# A nanobody against a Crinkler N-terminal domain protein

The surface covered by this nanobody was a patchwork of helix, strand and loop, with greasy side chains lying among charged and polar ones. It belonged to a Crinkler effector protein N-terminal domain-containing protein from Glomeraceae, possibly represented here by a single domain. All structures and binding outcomes below were computed, and none was measured.

Target sequence: MANTLTLNCLVIPSAEPESVTRHSITTLKISTNETVDQLRPMIKERWPSLFENILPTNFILRKIDSGVVITISDQISQYNNRQGQRGEEMFPYQLISRHFPQQPPNDKIHIIVEI

Starting nanobody: QVQLVESGGGLVQAGGSLRLSCAASGRTSSRYAMGWFRQAPGKEREIVGAISGRGGSTYYADSVRGRVTISRDYAQNTVYLQMNSLKPEDTAVYYCAAGWWLGPEGVVFEETFKYWGQGTQVTVSS

Computed backbone of the complex, before any changes:
């Protein structure tokens, strides 16, 4: 059965993770039956200027473990200090259910968008 | 790693115009957003306007809307602030700032801007 998930995505410039703030998060809704590739236009729509002319290979999505006890603020701080989870790469052809079979905790970061 | 140097400040009569320039050097990127902020004596620093990286979307604070224009020369890594119809209330130190615009399109947060210039004084006489 398809479920609609709410996923929190954090945009990180990998060369300058210290630039990430609470404003670098967007929340997206996507069905478990959709593919990872369908996240890309949703993310680009949120920040059209940031992602204009960006190549697919320079737009990496990674799933991170959201079963952590730390807050989103702490997760952001970990990335600012280069101590955040690297995460598992999410490939465009994969179903969302491969990475998120059910709704993860709403108060955590779920996906890293590396740019 | 990014140095920003403002220029073009000075004394101008009310109703006049002034163009500020901000030259960026060091590890710069055309993908950085650029912003202009100002701080009058005894007041908090406030946004004047900003321009996104690629694509060049602009934002202007309501207090200056219609009177200022931000433009960008990517080849020279320079951003400009054209100010027209200047008022004594525009008297302030103007700062150029740069950073990744990782927040929502059209919304400017000062914390987005990591690199700052030393400022240039603009004085508008009545």
């Amino acid at each position: 059965m398809a479920n609609t998930l709410t996923l929190n995505c954090l945009v990180i410039p990998s060369a300058e993770p210290e630039s990430v703030t609470r404003h670098s998060i967007t929340t997206l809704k996507i069905s478990t039956n959709e593919t990872v590739d369908q996240l890309r236009p949703m993310i680009k729509e949120r920040w059209p200027s940031l992602f204009e002319n960006i190549l697919p290979t320079n737009f990496i999505l990674r799933k991170i473990d959201s079963g952590v006890v730390i807050t989103i603020s702490d997760q952001i701080s970990q990335y600012n200090n280069r101590q955040g989870q690297r995460g598992e790469e999410m490939f465009p052809y994969q179903l969302i259910s491969r990475h998120f079979p059910q709704q993860p905790p709403n108060d955590k970061i779920h996906i890293i968008v590396e740019i | 790693q990014v140095q920003l140097v403002e220029s073009g400040g000075g004394l101008v009569q009310a109703g006049g115009s002034l163009r500020l320039s901000c030259a960026a050097s060091g590890r710069t990127s055309s993908r950085y957003a650029m912003g202009w902020f100002r701080q009058a004596p005894g007041k908090e620093r406030e946004i004047v306007g900003a321009i996104s990286g690629r694509g060049g979307s602009t934002y202007y604070a309501d207090s200056v809307r219609g009177r200022v224009t931000i433009s960008r020369d990517y080849a020279q890594n320079t951003v400009y602030l054209q100010m027209n119809s200047l008022k004594p209330e525009d008297t302030a130190v103007y700062y150029c700032a740069a950073g990744w615009w990782l927040g929502p399109e059209g919304v400017v947060f000062e914390e987005t801007f990591k690199y700052w210039g030393q400022g240039t004084q603009v004085t508008v006489s009545s």

Numbering runs sequentially along each chain rather than following an antibody scheme, and every swap was in the nanobody.

At the start, CDR3 did most of the work. Its Trp100 lay against target Pro13, Leu50 and Ile115, and its Leu102 against Ser24 and Leu50. Nanobody Tyr32, Trp100 and Tyr115 hydrogen-bonded to target Glu16.

## Round 1: G55L, L102I and K114T

This variant ranked far worse than the start. In CDR3, Leu102 had nestled against target Leu50 and Lys114 had formed a salt bridge with Glu18, while Gly55 in CDR2 only grazed Glu52. Isoleucine branches closer to the backbone and threonine has no charge, so either may have hurt, but no reliable pose emerged to show it.

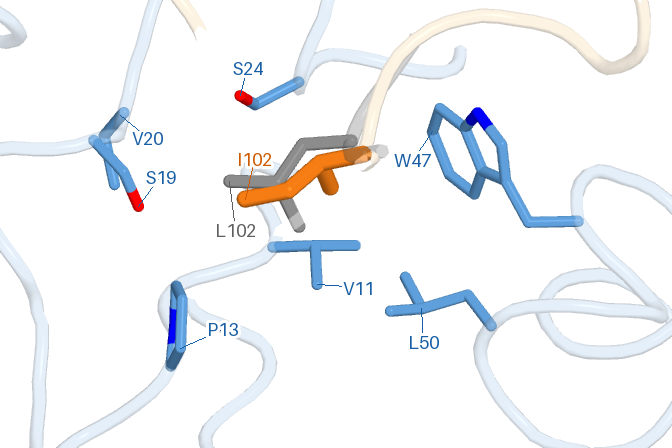
L102I near target Pro13, Ser24, Trp47 and Leu50, with the old side chain gray, the new one orange and target residues blue. These views use one predicted model apiece and draw its polar contacts as dashes; the text follows the consensus of the predictions, so the two can differ.

## Round 2: L102M and P104I

The pair was predicted to weaken binding. Pro104 had rested on target Arg46, close to the hydrogen bond from Leu102's backbone to Trp47. The new arrangement was uncertain, though replacing a rigid proline and introducing a flexible methionine could have loosened CDR3.

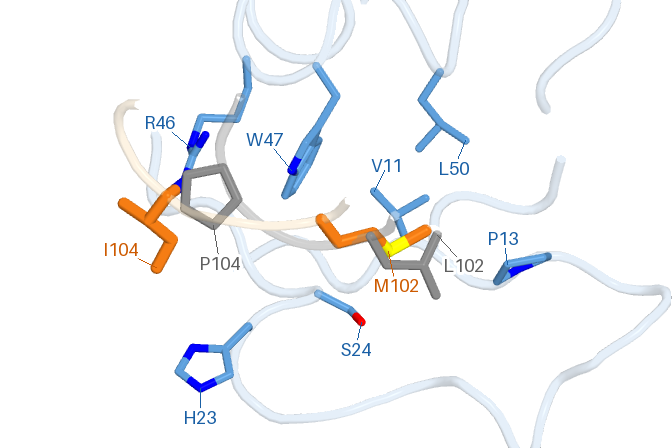
L102M and P104I with target Ser24, Arg46, Trp47 and Leu50.

## Round 3: L102K, G103S and E105D

These swaps ranked far lower than the start, and the complex could not be modelled with confidence. Gly103 had barely reached target Trp47, whereas Glu105 had leaned on Pro48 and hydrogen-bonded to Ser49. A plausible cost was putting charged lysine where leucine had met target Leu50.

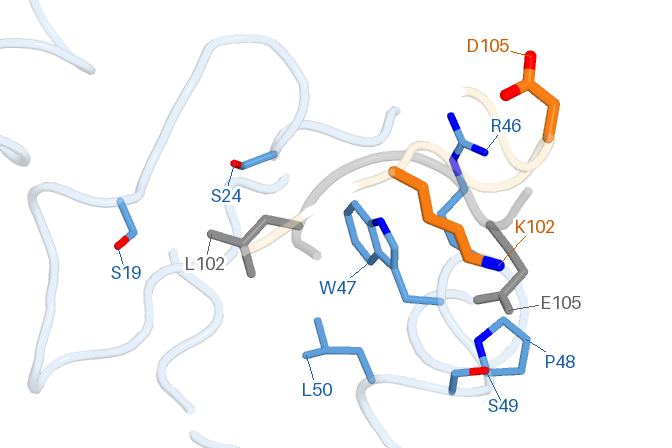
L102K and E105D laid onto the earlier pose, near target Arg46, Pro48, Ser49 and Leu50.

## Round 4: L102N, F109Y and Y115N

Predicted binding weakened sharply. Polar asparagine replaced both the greasy Leu102 and Tyr115, which had reached target Glu16. Phe109, a CDR3 neighbour of target His23, gained a hydroxyl. With no dependable pose, the blame could not be divided.

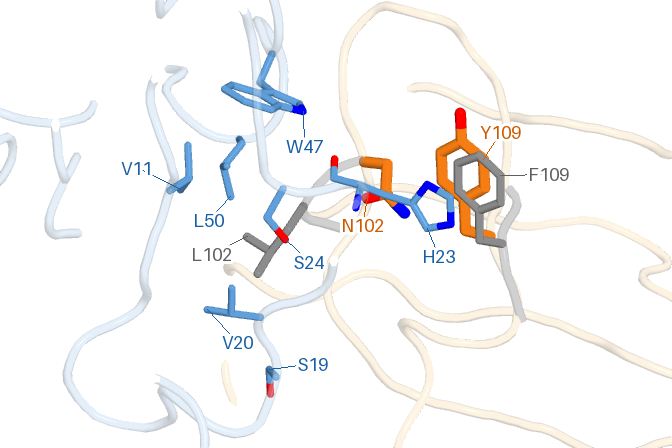
L102N and F109Y laid onto the earlier pose, near target His23, Ser24 and Leu50.

## Round 5: S52G, F109W and Y115F

The design ranked worse than the start, and its placement was unclear. Ser52 in CDR2 had only brushed target Ser49. Tryptophan enlarged the ring that had faced His23, and Y115F removed the hydroxyl suited to bonding with Glu16, either of which might have mattered.

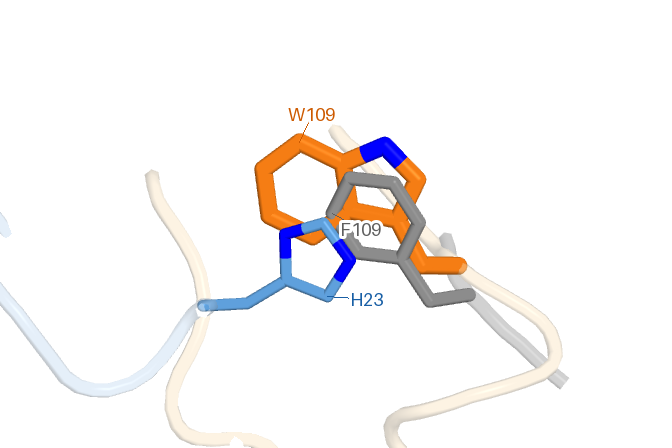
F109W beside target His23.

## Round 6: R31P and G103R

Together these ranked far lower, leaving the start in the lead. Arg31 in CDR1 had skimmed target Ile54 and Ile115, and Gly103 had skimmed Trp47. Such faint contacts did not explain the loss. Backbone strain or crowding was conceivable, but the model gave no trustworthy pose.

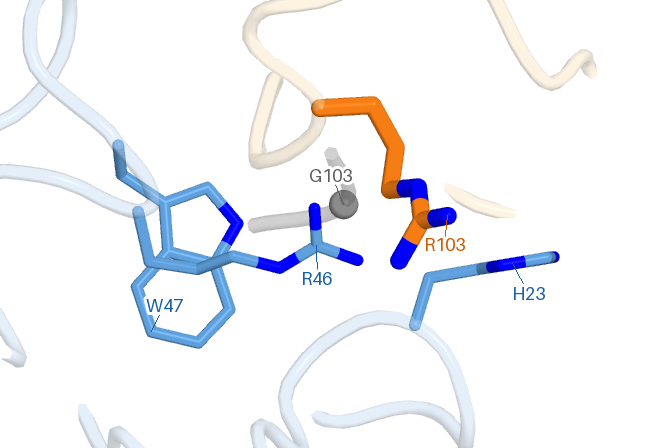
G103R near target His23, Arg46 and Trp47.

## Round 7: R54G, E105D and F109Y

This combination ranked better and became the best design so far. Arg54 in CDR2 had hardly touched target Glu52, whereas Gly54 hydrogen-bonded to it through the backbone. The shorter Asp105 traded Pro48 and Ser49 for target Arg46, making a salt bridge and a backbone-to-backbone hydrogen bond. Tyr109 stayed against His23.

Elsewhere, nanobody Ser57 settled on target Ser49, while Pro104 left Arg46 and Glu111 lost its salt bridge to Arg22. Since E105D and F109Y had each appeared in a losing variant, their effects probably depended on the accompanying swaps.

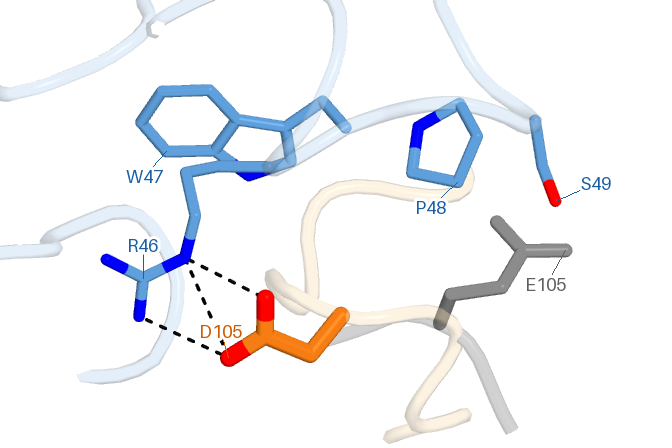
E105D with target Arg46, Trp47, Pro48 and Ser49.

## Round 8: G55D, W100M and K114T

Against the round 7 design, these swaps ranked far worse and yielded no convincing pose. Methionine lacked both the broad ring that Trp100 spread over target Pro13, Leu50 and Ile115 and its NH donor for Glu16. Aspartate may also have repelled target Glu52, which Gly55's backbone had bonded. Lys114 had by then been only marginally in contact.

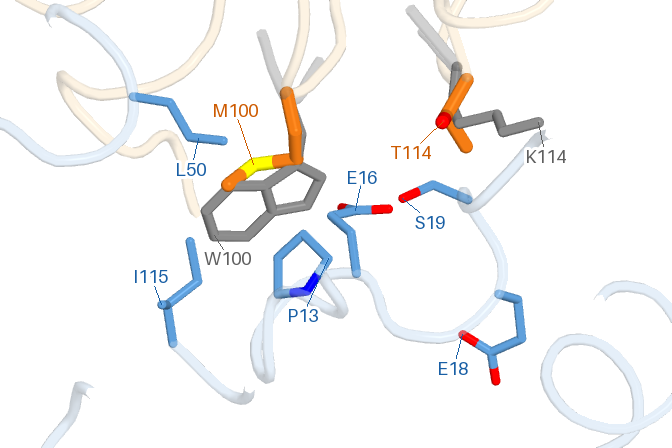
W100M and K114T with target Pro13, Glu16, Glu18, Leu50 and Ile115.

## Round 9: Y109L and Y115G

A large drop in predicted binding followed. Tyr109 had lain against target His23, while Tyr115 had only just reached Glu16. The variant's position was unresolved, but losing both rings may have cost packing and support for CDR3.

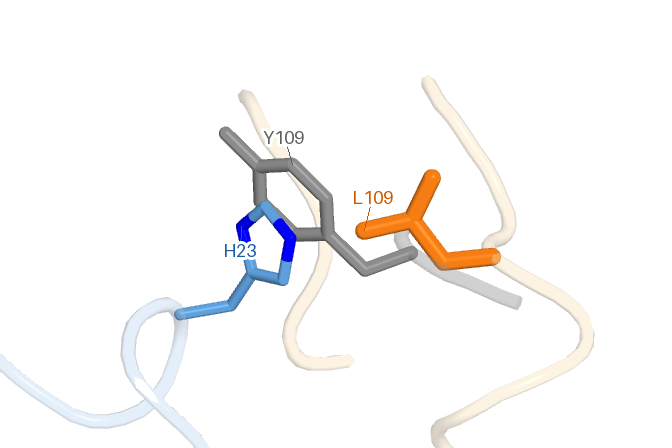
Y109L beside target His23.

## Round 10: G55P, S57N and L102A

The variant ranked lower than the round 7 design. Ala102 kept the backbone bond to target Trp47 but gave up leucine's packing on Pro13, Ser19, Ser24 and Leu50. Pro55, which has no backbone NH, touched Glu52 without bonding, and Asn57 drew away from Ser49.

Nanobody Ser52 and Gly54 also lost their bonds to Glu52, as did Trp100 to Glu16. Gains elsewhere, including the return of the Glu111 salt bridge to target Arg22, apparently did not compensate.

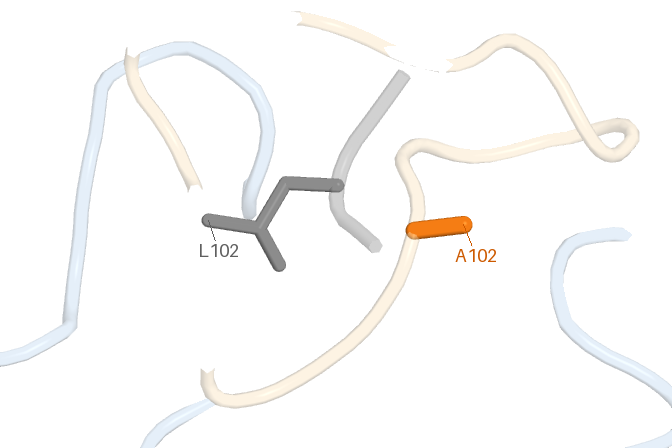
L102A with the old binder laid onto the new pose, and no target residue close enough to be drawn.

## Round 11: G103S and G106D

These CDR3 swaps were predicted to strengthen binding and were carried forward. Gly106 had barely met target Arg46, but Asp106 packed on Pro48 and Ser49 and hydrogen-bonded to the serine's backbone and side chain. Ser103, like the glycine before it, only brushed His23 and Trp47. That suggested a larger role for Asp106, though neither swap was tested alone. Nanobody Glu111 also regained its salt bridge to target Arg22, and Ser57 switched from packing on Ser49 to bonding with it.

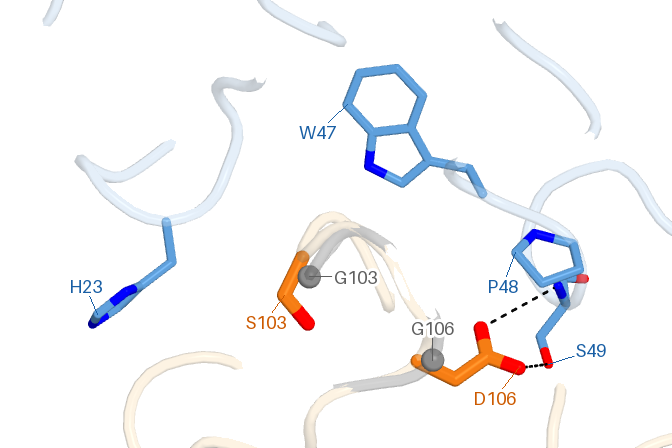
G106D and G103S with target His23, Trp47, Pro48 and Ser49.

## Round 12: S57T, V108P and T112D

The ranking was essentially unchanged, so the round 11 design stayed. Thr57 kept serine's hydrogen bond to target Ser49 and added packing. Position 108 made no lasting contact before or after, and Asp112 just came within reach of Thr21. Nanobody Tyr115 lost its bond to Glu16, perhaps offsetting these small gains.

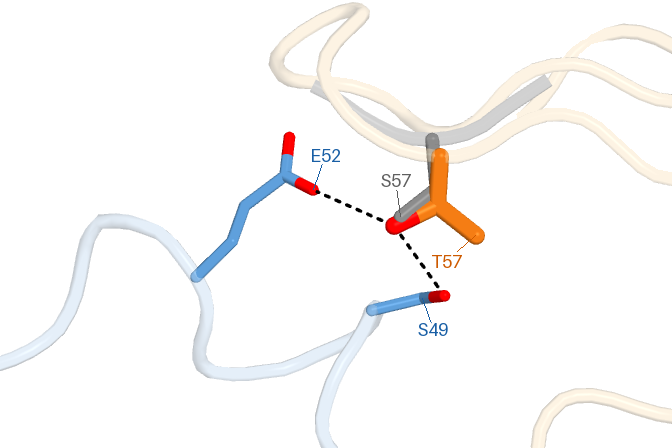
S57T near target Ser49 and Glu52.

## Round 13: G55D, L102K and S103D

This set ranked far below the best design so far and produced no reliable complex. It placed an acid where Gly55 had bonded target Glu52, and another at Ser103, which had grazed His23 and Trp47. Lysine replaced a leucine surrounded by target Pro13, Ser19, Val20, Ser24 and Leu50, probably a poor home for a charge.

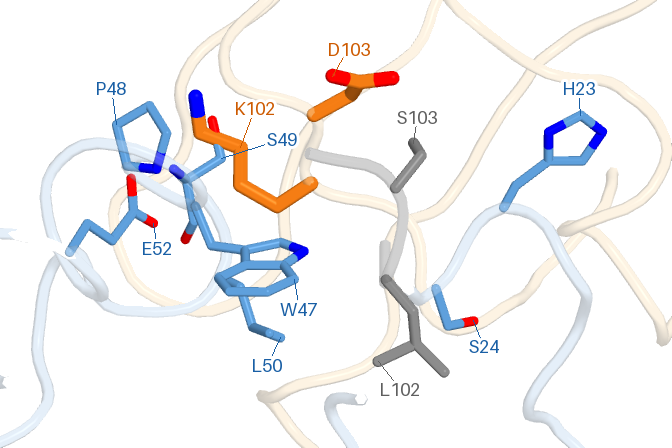
L102K and S103D laid onto the earlier pose, near target His23, Ser24, Trp47 and Leu50.

## Round 14: S52Y, G55K and W101L

The trio ranked higher than the round 11 design and replaced it. In CDR2, Tyr52 exchanged serine's bond to target Glu52 for packing on Ser49, a surface that the smaller Leu101 vacated as it replaced tryptophan in CDR3. Lys55 kept the backbone bond to Glu52 and added side-chain packing. Its positive charge may have suited that acid, although no salt bridge was seen. Nanobody Trp100 gained contact with target Ser19, while Ser57 lost its bond to Ser49.

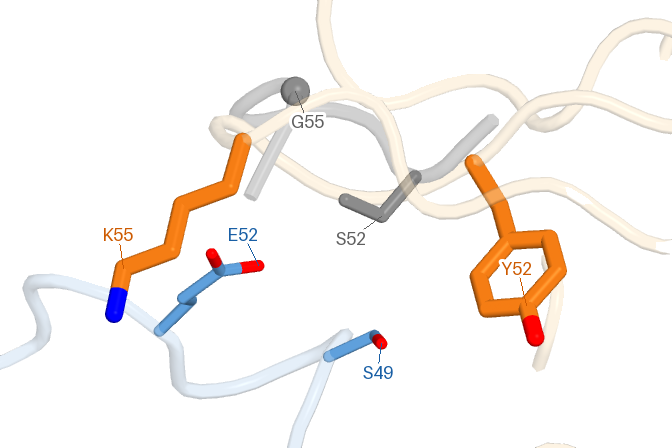
S52Y and G55K with target Ser49 and Glu52.

## Round 15: S103G, D106Y and Y115H

Compared with the round 14 design, predicted binding was much weaker. Tyr106 still touched target Ser49 but lost aspartate's hydrogen bonds and its contact with Pro48. Gly103 exchanged packing on His23 for a backbone bond to Trp47, and His115 preserved the bond to Glu16. Nanobody Trp100 lost its own bond to Glu16, and Asp105 its backbone pairing with Arg46, suggesting a disturbance along CDR3.

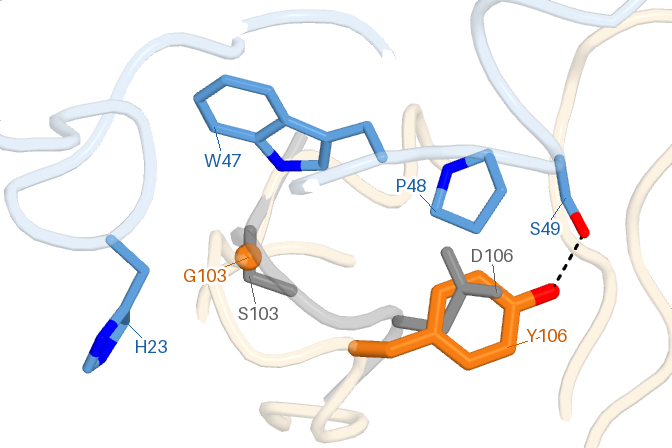
D106Y and S103G with target His23, Trp47, Pro48 and Ser49.

## The best design

The round 14 design was best overall, ranking far better than the start with a confidently predicted interface. It carried S52Y, R54G, G55K, W101L, G103S, E105D, G106D and F109Y.

Final nanobody: QVQLVESGGGLVQAGGSLRLSCAASGRTSSRYAMGWFRQAPGKEREIVGAIYGGKGSTYYADSVRGRVTISRDYAQNTVYLQMNSLKPEDTAVYYCAAGWLLSPDDVVYEETFKYWGQGTQVTVSS

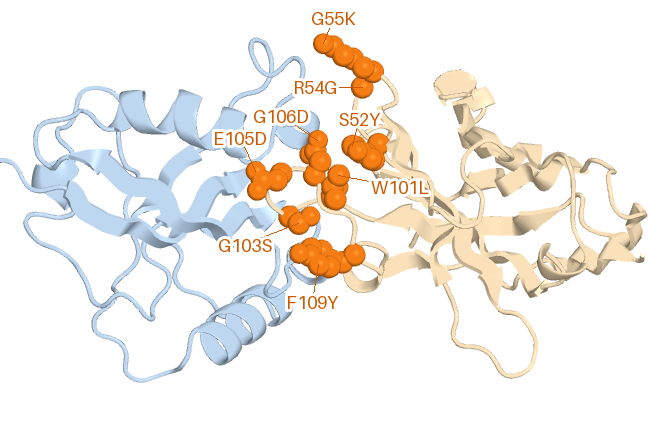
The final complex, with the target pale blue, the nanobody pale orange and side chains that differ from the start as orange spheres.

## What this target wants

The predictions favored a hydrophobic core, with nanobody Trp100 on target Pro13, Leu50 and Ile115, and Leu102 among Pro13, Val20 and Leu50. Every variant replacing either ranked lower, though always alongside other swaps.

Around that core, they favored short acids at nanobody positions 105 and 106 for target Arg46 and Ser49, Glu111 for Arg22, and Tyr109 against His23. Target Glu16 drew hydrogen-bond donors from Tyr32, Trp100 and Tyr115. In CDR2, the preferred design set Tyr52 on target Ser49 and offered the backbones of Gly54 and Lys55 to Glu52.

On the same evidence, the choices to avoid were shrinking Trp100, making position 102 small, polar or charged, placing an acid or proline at 55, and trading Asp106 for a bulky ring.